# A nanobody on the surface of a DUF1934 protein

Let's begin with the surface our binder covers. It belongs to a DUF1934 domain-containing protein from Veillonellaceae, and it is built from strands and the loops between them. Phenylalanines, leucines and methionines lie across it, mixed with a good deal of acidic chemistry and a few basic side chains.

Here is the target: MLKPVVVKIHSIQQDEIGKKTEFELVSTGTAHVQGDTQYIRYDERMMSEMDGVNTLVKVFPDQSISLVRTGKIHQHHDFRKGQEEDSIYALEDGDFQLHTKVYECQVDMQDGIGTIHLEYNLSLEGMFYNYTKLTITVQEDRA

And here is the starting binder, a nanobody of 113 residues: QVQLVESGGGLVQPGRSLRLSCAASGYPISSFRNAWYRQAPGKQRELVASISRSGKIDYADSVKGRFTISRDNGKNTVYLQMNSLKPEDTAVYYCNVLLYFYWGQGTQVTVSS

The two are predicted to dock like this:
Amino acid sequence: MLKPVVVKIHSIQQDEIGKKTEFELVSTGTAHVQGDTQYIRYDERMMSEMDGVNTLVKVFPDQSISLVRTGKIHQHHDFRKGQEEDSIYALEDGDFQLHTKVYECQVDMQDGIGTIHLEYNLSLEGMFYNYTKLTITVQEDRA
Amino acid sequence: QVQLVESGGGLVQPGRSLRLSCAASGYPISSFRNAWYRQAPGKQRELVASISRSGKIDYADSVKGRFTISRDNGKNTVYLQMNSLKPEDTAVYYCNVLLYFYWGQGTQVTVSS
Repeated sequence: MLKPVVVKIHSIQQDEIGKKTEFELVSTGTAHVQGDTQYIRYDERMMSEMDGVNTLVKVFPDQSISLVRTGKIHQHHDFRKGQEEDSIYALEDGDFQLHTKVYECQVDMQDGIGTIHLEYNLSLEGMFYNYTKLTITVQEDRA
Repeated sequence: QVQLVESGGGLVQPGRSLRLSCAASGYPISSFRNAWYRQAPGKQRELVASISRSGKIDYADSVKGRFTISRDNGKNTVYLQMNSLKPEDTAVYYCNVLLYFYWGQGTQVTVSS
């Protein structure tokens, strides 16, 4: 059964020269559990509704997550502490290569509710480097 | 080394104009989607205008007809021309590359009497 939720995303990004950028996004979405996997879906409100991006977070019992974006952006990231991977960030008019190194993936989630904390380095096309601290908080949306 | 530097913010009276600049270094601006976002105190950061790699432009409804995004590839700079400014346009304006990936430090725009 789909549970309505509020998803709060807090991001702190730091570039190679120490410049920090911080933002927070609040969206509504749904959560459900199937088997041992928790599923959280929400729209990316910060990207504006004109971008049409939907996000799915899959939470696995082994303290890992999968983040999938669809719409004007197509992206699939797996997050597990210590994992390093190359992936594709696909936009309407071009694909870009990402490299990700995960330093922290702390999951405190039960029945689709709780908190995820990620820390990772990201580079795009070997040019845009940032270190990101990302907190995703999922709360029941009482209706 | 990649940098985005916003400039052109300030304090202006309602009805006046400002032009924001986002000077990029370390990459060609024509190869990526560029955008302007803004954030007022106590509010979420919101898209103002974007220009895609292919040159497709989108605006937030609240700024259509008043704001214009453009870029000058020779100067490697993205612009936001803001006309007919209103107090509700008061915010920190951020230059952005590729949605979440990279942001400038922001420039304050204050519109008040």

Every structure and outcome we discuss is a computer's prediction, with no laboratory measurement behind it. Numbering runs sequentially along each chain and follows no antibody scheme. Each design adds mutations to the best binder so far, which I call the incumbent, and is judged against it.

## Around the target's F128

We start with Y27R+S31N, in the binder's CDR1. Y27 rests against the target's F128, while S31 only grazes the target's F96. The pair is expected to lower affinity sharply. No reliable bound arrangement emerges, so we have no new contacts to inspect. Losing an aromatic partner for F128 is a plausible cause, though we can't separate the two mutations. The starting binder stays.

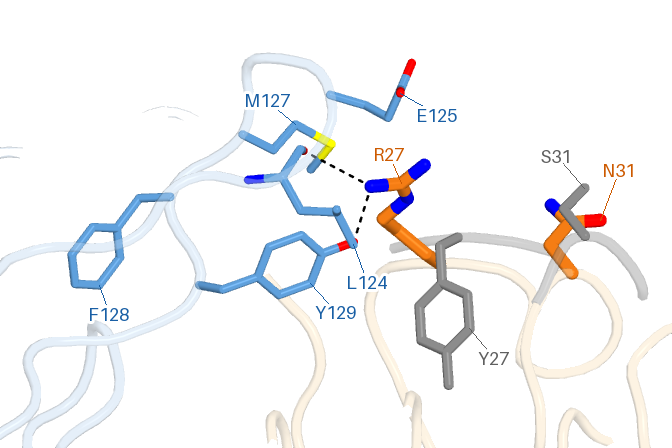
Y27R+S31N near the target's M127 and F128, with old side chains in gray, new ones in orange and target residues in blue. Here and below, any dashes link polar atoms that lie close in one sampled model; some don't hold up in repeat predictions, and the text doesn't count them.

Now take Y27D+D58S. This again replaces the ring beside the target's F128, along with a CDR2 aspartate that has no steady contact. As far as predicted binding goes, the combination is severely detrimental. Once more the binder can't be placed with confidence. Both discarded designs lack Y27, which suggests that its ring matters, although neither changes it alone.

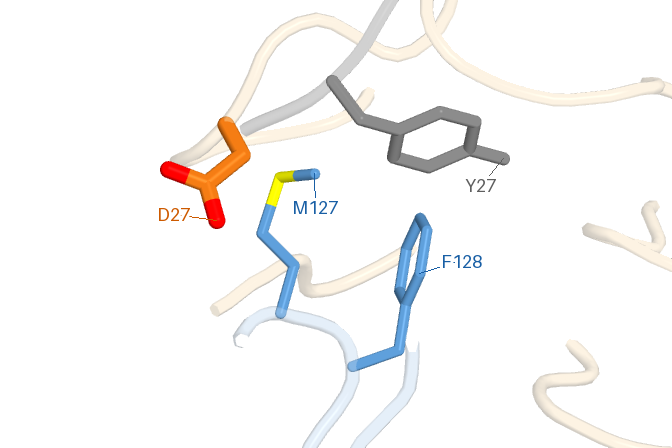
Y27D beside the target's M127 and F128.

V97F+Y102E takes us to CDR3. Both original residues lean on the target's F128, and Y102 also hydrogen-bonds to the target's D15. Checked in silico, this looks like a major downgrade, with no trustworthy complex, and we leave it behind. Phenylalanine may crowd the valine's space, or glutamate may be repelled by D15.

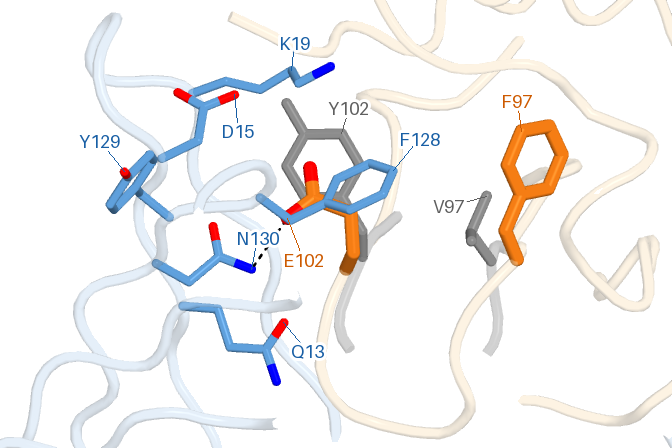
V97F+Y102E among the target's D15, K19, F128 and N130.

## CDR1, CDR3 and the hydrophobic patches

Consider F32Y+Y100F. The binder's F32 sits against the target's F96, L124, M127 and F128. Its Y100 lies on the target's M46 and M47, hydrogen-bonding to E44 and, through its backbone, to Q13. The computed verdict on this variant is an equivalent binder, so the incumbent holds. Y32 loses touch with the target's L124, while F100 gives up E44 and picks up the target's M50 and I73. The added packing may offset the losses.

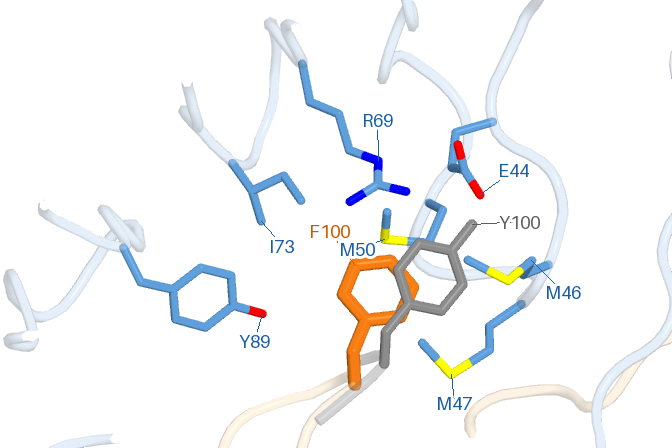
Y100F with the target's E44, M46, M47, M50 and I73.

F32L+Y102R replaces that same phenylalanine, together with the tyrosine spanning the target's D15 and F128. The predicted binding call is a loss, and neither mutation is kept. L32 reaches only the target's F96 and F128. R102 leaves D15 but forms a salt bridge with the target's E16 and hydrogen bonds to its Y129 and N130. Perhaps these polar links, which compete with water, can't repay the loss of aromatic packing.

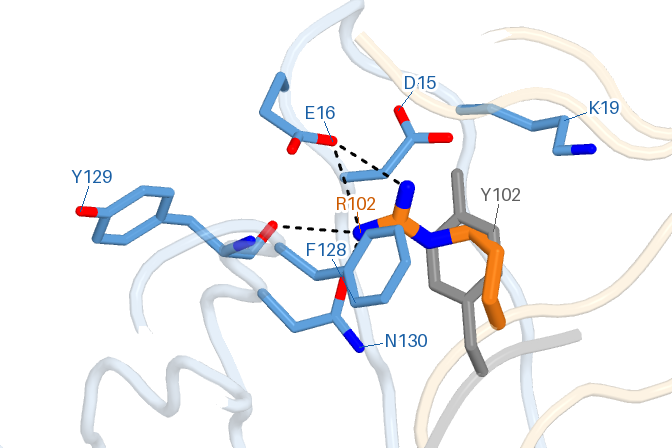
Y102R near the target's D15, E16, F128, Y129 and N130.

What about S31K+Y100G? S31 merely brushes the target's F96, but Y100 lays a whole ring across the target's E44, M46 and M47. These mutations are expected to leave affinity intact, and the incumbent stays. Neither new residue makes much contact, while elsewhere the binder's Q44, L99 and F101 find additional partners. I infer that the interface can adjust to life without this ring.

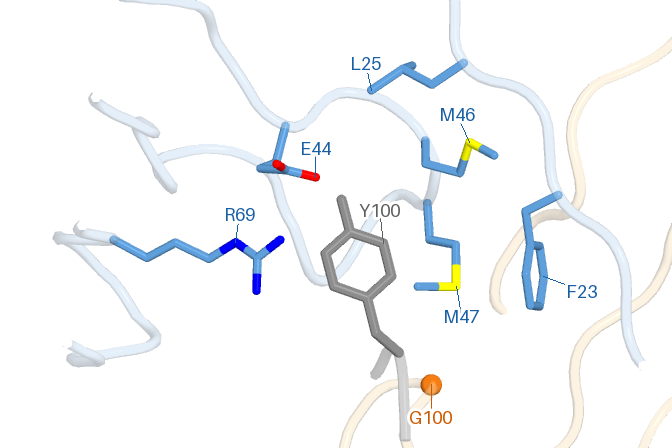
Y100G facing the target's E44, M46 and M47.

Next comes F101I. The binder's F101 nestles among the target's Y89, L98, L122 and L124, with a backbone hydrogen bond to the target's N130. For predicted binding, this mutation is beneficial, and it gives us a new incumbent. I101 keeps the backbone bond but shows none of the ring's packing here, so the contacts don't explain the gain. Possibly a smaller hydrophobic side chain lets the loop settle more comfortably.

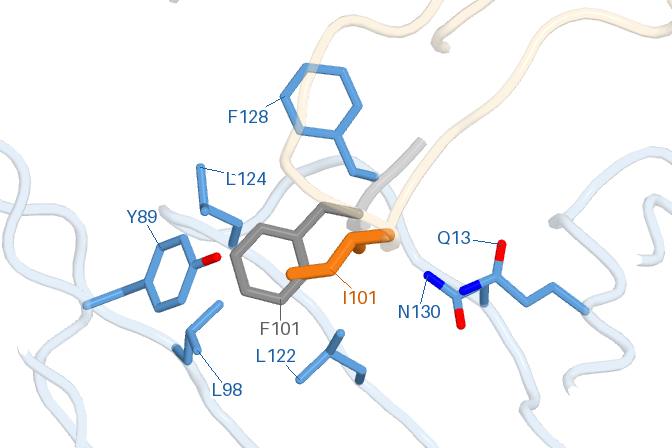
F101I among the target's Y89, L98, L122, L124 and N130.

K56S+I101F removes a CDR2 lysine that now forms a salt bridge with the target's E92, and restores phenylalanine at the position bonded to the target's N130. In silico, it looks like a downgrade. S56 has no steady partner, while F101 presses against the target's L98, L122, L124 and F128. The reversal probably costs something, given the previous design, and the missing salt bridge may add to that. We keep K56 and I101.

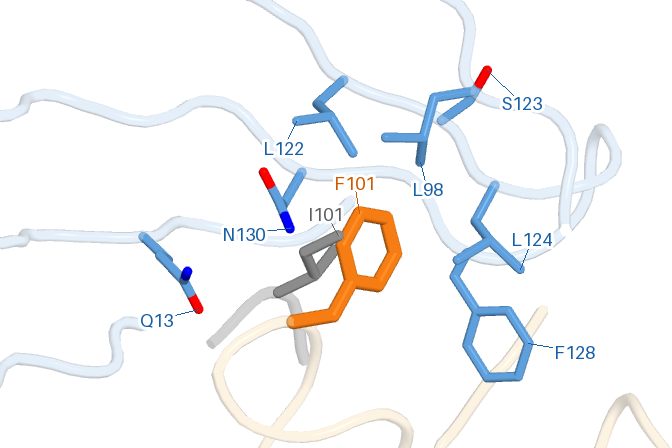
I101F with the target's L98, L122, S123, L124 and F128.

## Beside the target's K72 and I73

In D58E+L99Y, the binder's D58 scarcely reaches the target's K72, and its L99 rests on the target's I73. The modelled verdict is an improved binder, and both mutations go forward. E58 makes a salt bridge with K72, and Y99 keeps I73 while extending to the target's L91. Longer reach could be helping at either position, and we can't divide the credit.

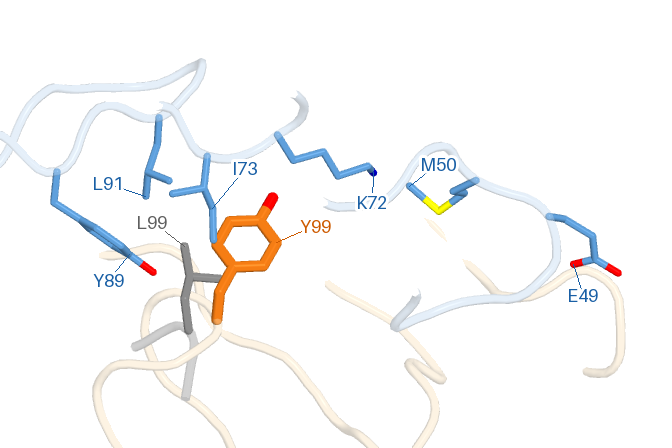
L99Y near the target's K72, I73 and L91.

## The acidic sites at the target's D15 and D93

Y59F+Y102F removes a hydroxyl from each tyrosine. The binder's Y59 has no steady contact, whereas Y102 hydrogen-bonds to the target's D15 and touches its F128. The computed binding call is no change, so the incumbent stands. F102 loses the hydrogen bond but still lies against both residues, and the binder's K56 drops its salt bridge. At position 102, the ring seems to matter more than the hydroxyl.

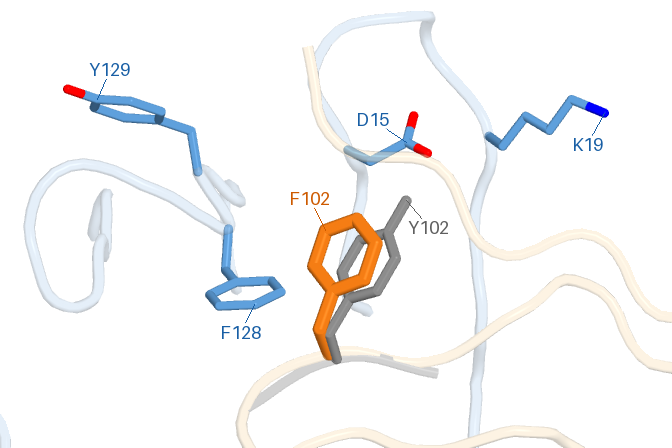
Y102F beside the target's D15 and F128.

R33D+S54H changes a CDR1 residue and a CDR2 residue, neither in steady contact with the target in the incumbent. The pair is expected to raise affinity, and we carry it forward. H54 lies against the target's D93 and hydrogen-bonds to its backbone, while the binder's framework R45 gains the target's T21 and F23. Those contacts may account for the improvement. Notice, though, that D33 puts a negative charge near D93, so we shouldn't assume that both mutations help.

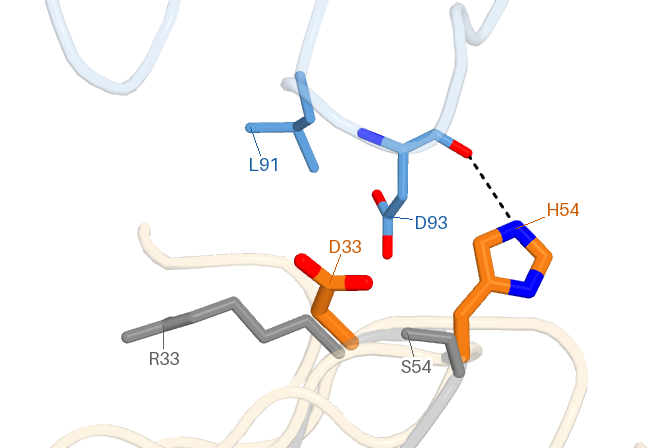
R33D+S54H with the target's L91 and D93.

## CDR3 against the target's I73 and Y89

Here is Y100G on its own. In this incumbent, Y100 touches the target's E44, M46, R69, I73 and Y89, with a backbone hydrogen bond to Y89. As far as modelled binding goes, the mutation is neutral, and it isn't adopted. G100 only skims the target's Q13, and the binder's Y99 loses I73. A side chain with many neighbours can apparently contribute little overall.

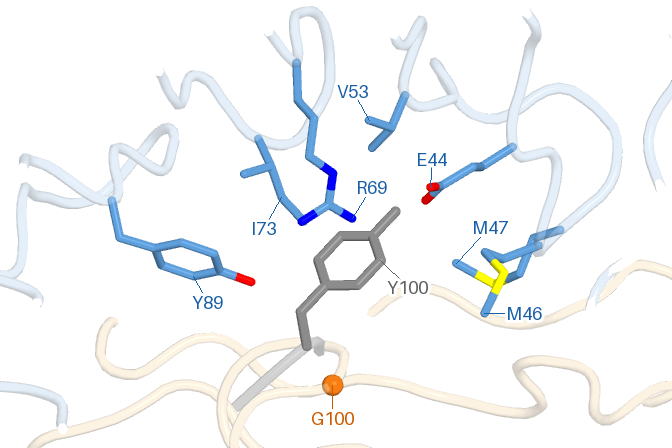
Y100G among the target's E44, M46, R69, I73 and Y89.

Y99S+Y100I replaces that tyrosine and also the binder's Y99, which lies across the target's M47, K72, I73 and L91. Checked computationally, this looks like a steep downgrade, and we discard it. S99 makes only glancing contact, I100 offers just a backbone bond to the target's Q13, and the binder's W103 loses the target's Q13 and F23. Since position 100 tolerates even glycine, I suspect the loss of Y99, although a branched isoleucine might also distort the loop.

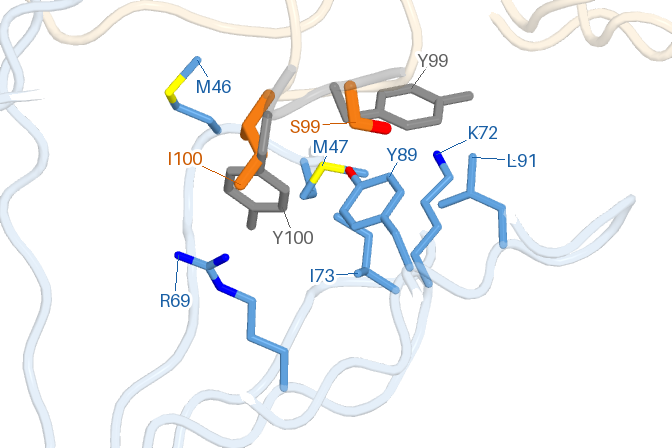
Y99S+Y100I near the target's M47, K72, I73, Y89 and L91.

## Along the binder's CDR2

I57T changes a residue with no steady target contact. The predicted verdict is an equivalent binder, and the incumbent remains. Threonine finds no partner either, which probably explains the indifference.

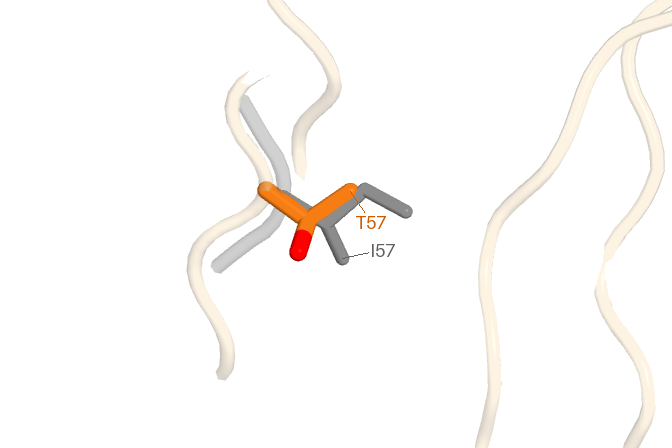
I57T, with no target residue close enough to be drawn.

Now consider S50Y+R53Y. The binder's S50 lightly touches the target's M50 and K72, while R53 hydrogen-bonds with the target's D93 and leans on its F96. The modelled binding call is a loss, so we keep the incumbent. Y50 finds no steady contact. Y53 still engages D93 and F96, but its own backbone bond disappears, as does the bond from the binder's H54 to D93. The added rings may disturb this small network, though either could be responsible.

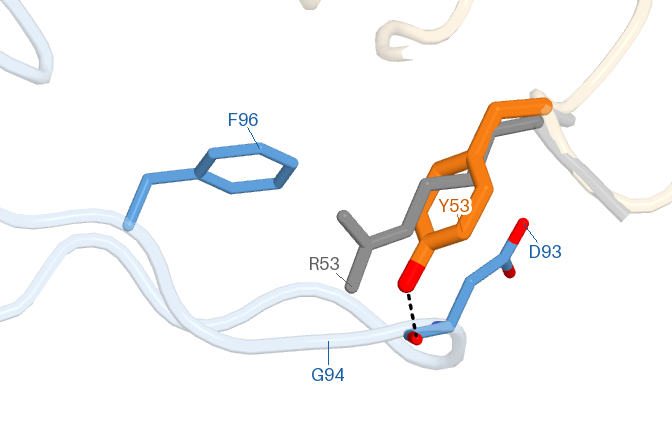
R53Y beside the target's D93, G94 and F96.

## The target's F96 and E44

F32Y+Y100R alters the ring on the target's F96, L124, M127 and F128, and the tyrosine lying by the target's E44 and R69. Affinity is expected to stay about the same, and the incumbent is unchanged. Y32 preserves the packing. R100 forms a salt bridge with E44 but also approaches the positive R69, so attraction and repulsion may roughly cancel.

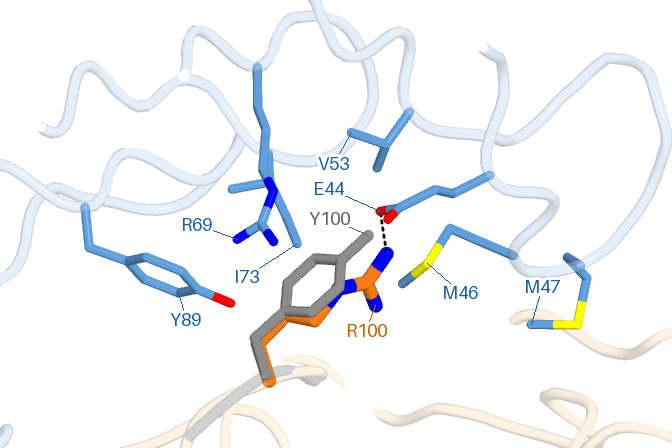
Y100R with the target's E44, M46, R69, I73 and Y89.

## The whole interface

The best design carries R33D+S54H+D58E+L99Y+F101I. It is predicted to bind far better than the starting nanobody, and its interface is modelled with confidence.

Here is its sequence: QVQLVESGGGLVQPGRSLRLSCAASGYPISSFDNAWYRQAPGKQRELVASISRHGKIEYADSVKGRFTISRDNGKNTVYLQMNSLKPEDTAVYYCNVLYYIYWGQGTQVTVSS

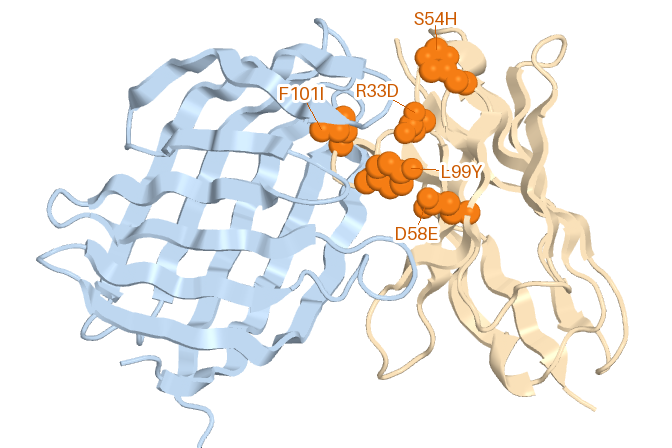
The whole final complex, with the target in pale blue, the binder in pale orange and the side chains that differ from the start as orange spheres.

So what does this target want? The predictions favor hydrophobic cover for its F128 and the neighbouring F96 and L124, supplied by the binder's Y27, F32, V97, L98, I101 and Y102. Phenylalanine and tyrosine both appear acceptable at binder positions 32 and 102, while position 101 does better with isoleucine than with phenylalanine.

They also favor the binder's Y99 over the target's I73 and L91, paired with a glutamate at binder position 58 that reaches the target's K72. In CDR2, the preferred arrangement has R53 and H54 hydrogen-bonding to the target's D93, and K56 facing the target's E92. H54 arrives together with the binder's D33, so their separate worth is unknown. Binder position 57 accepts threonine, and position 100 accepts residues as different as glycine, phenylalanine and arginine.

The warnings all come from paired mutations, so hold them more loosely. The predictions disfavor designs that put a charge in place of the ring at binder position 27 or 102, shrink 32 or 99, enlarge 97, or put tyrosines at 50 and 53. On this surface, they favor adding polar contacts while keeping the aromatic cover in place.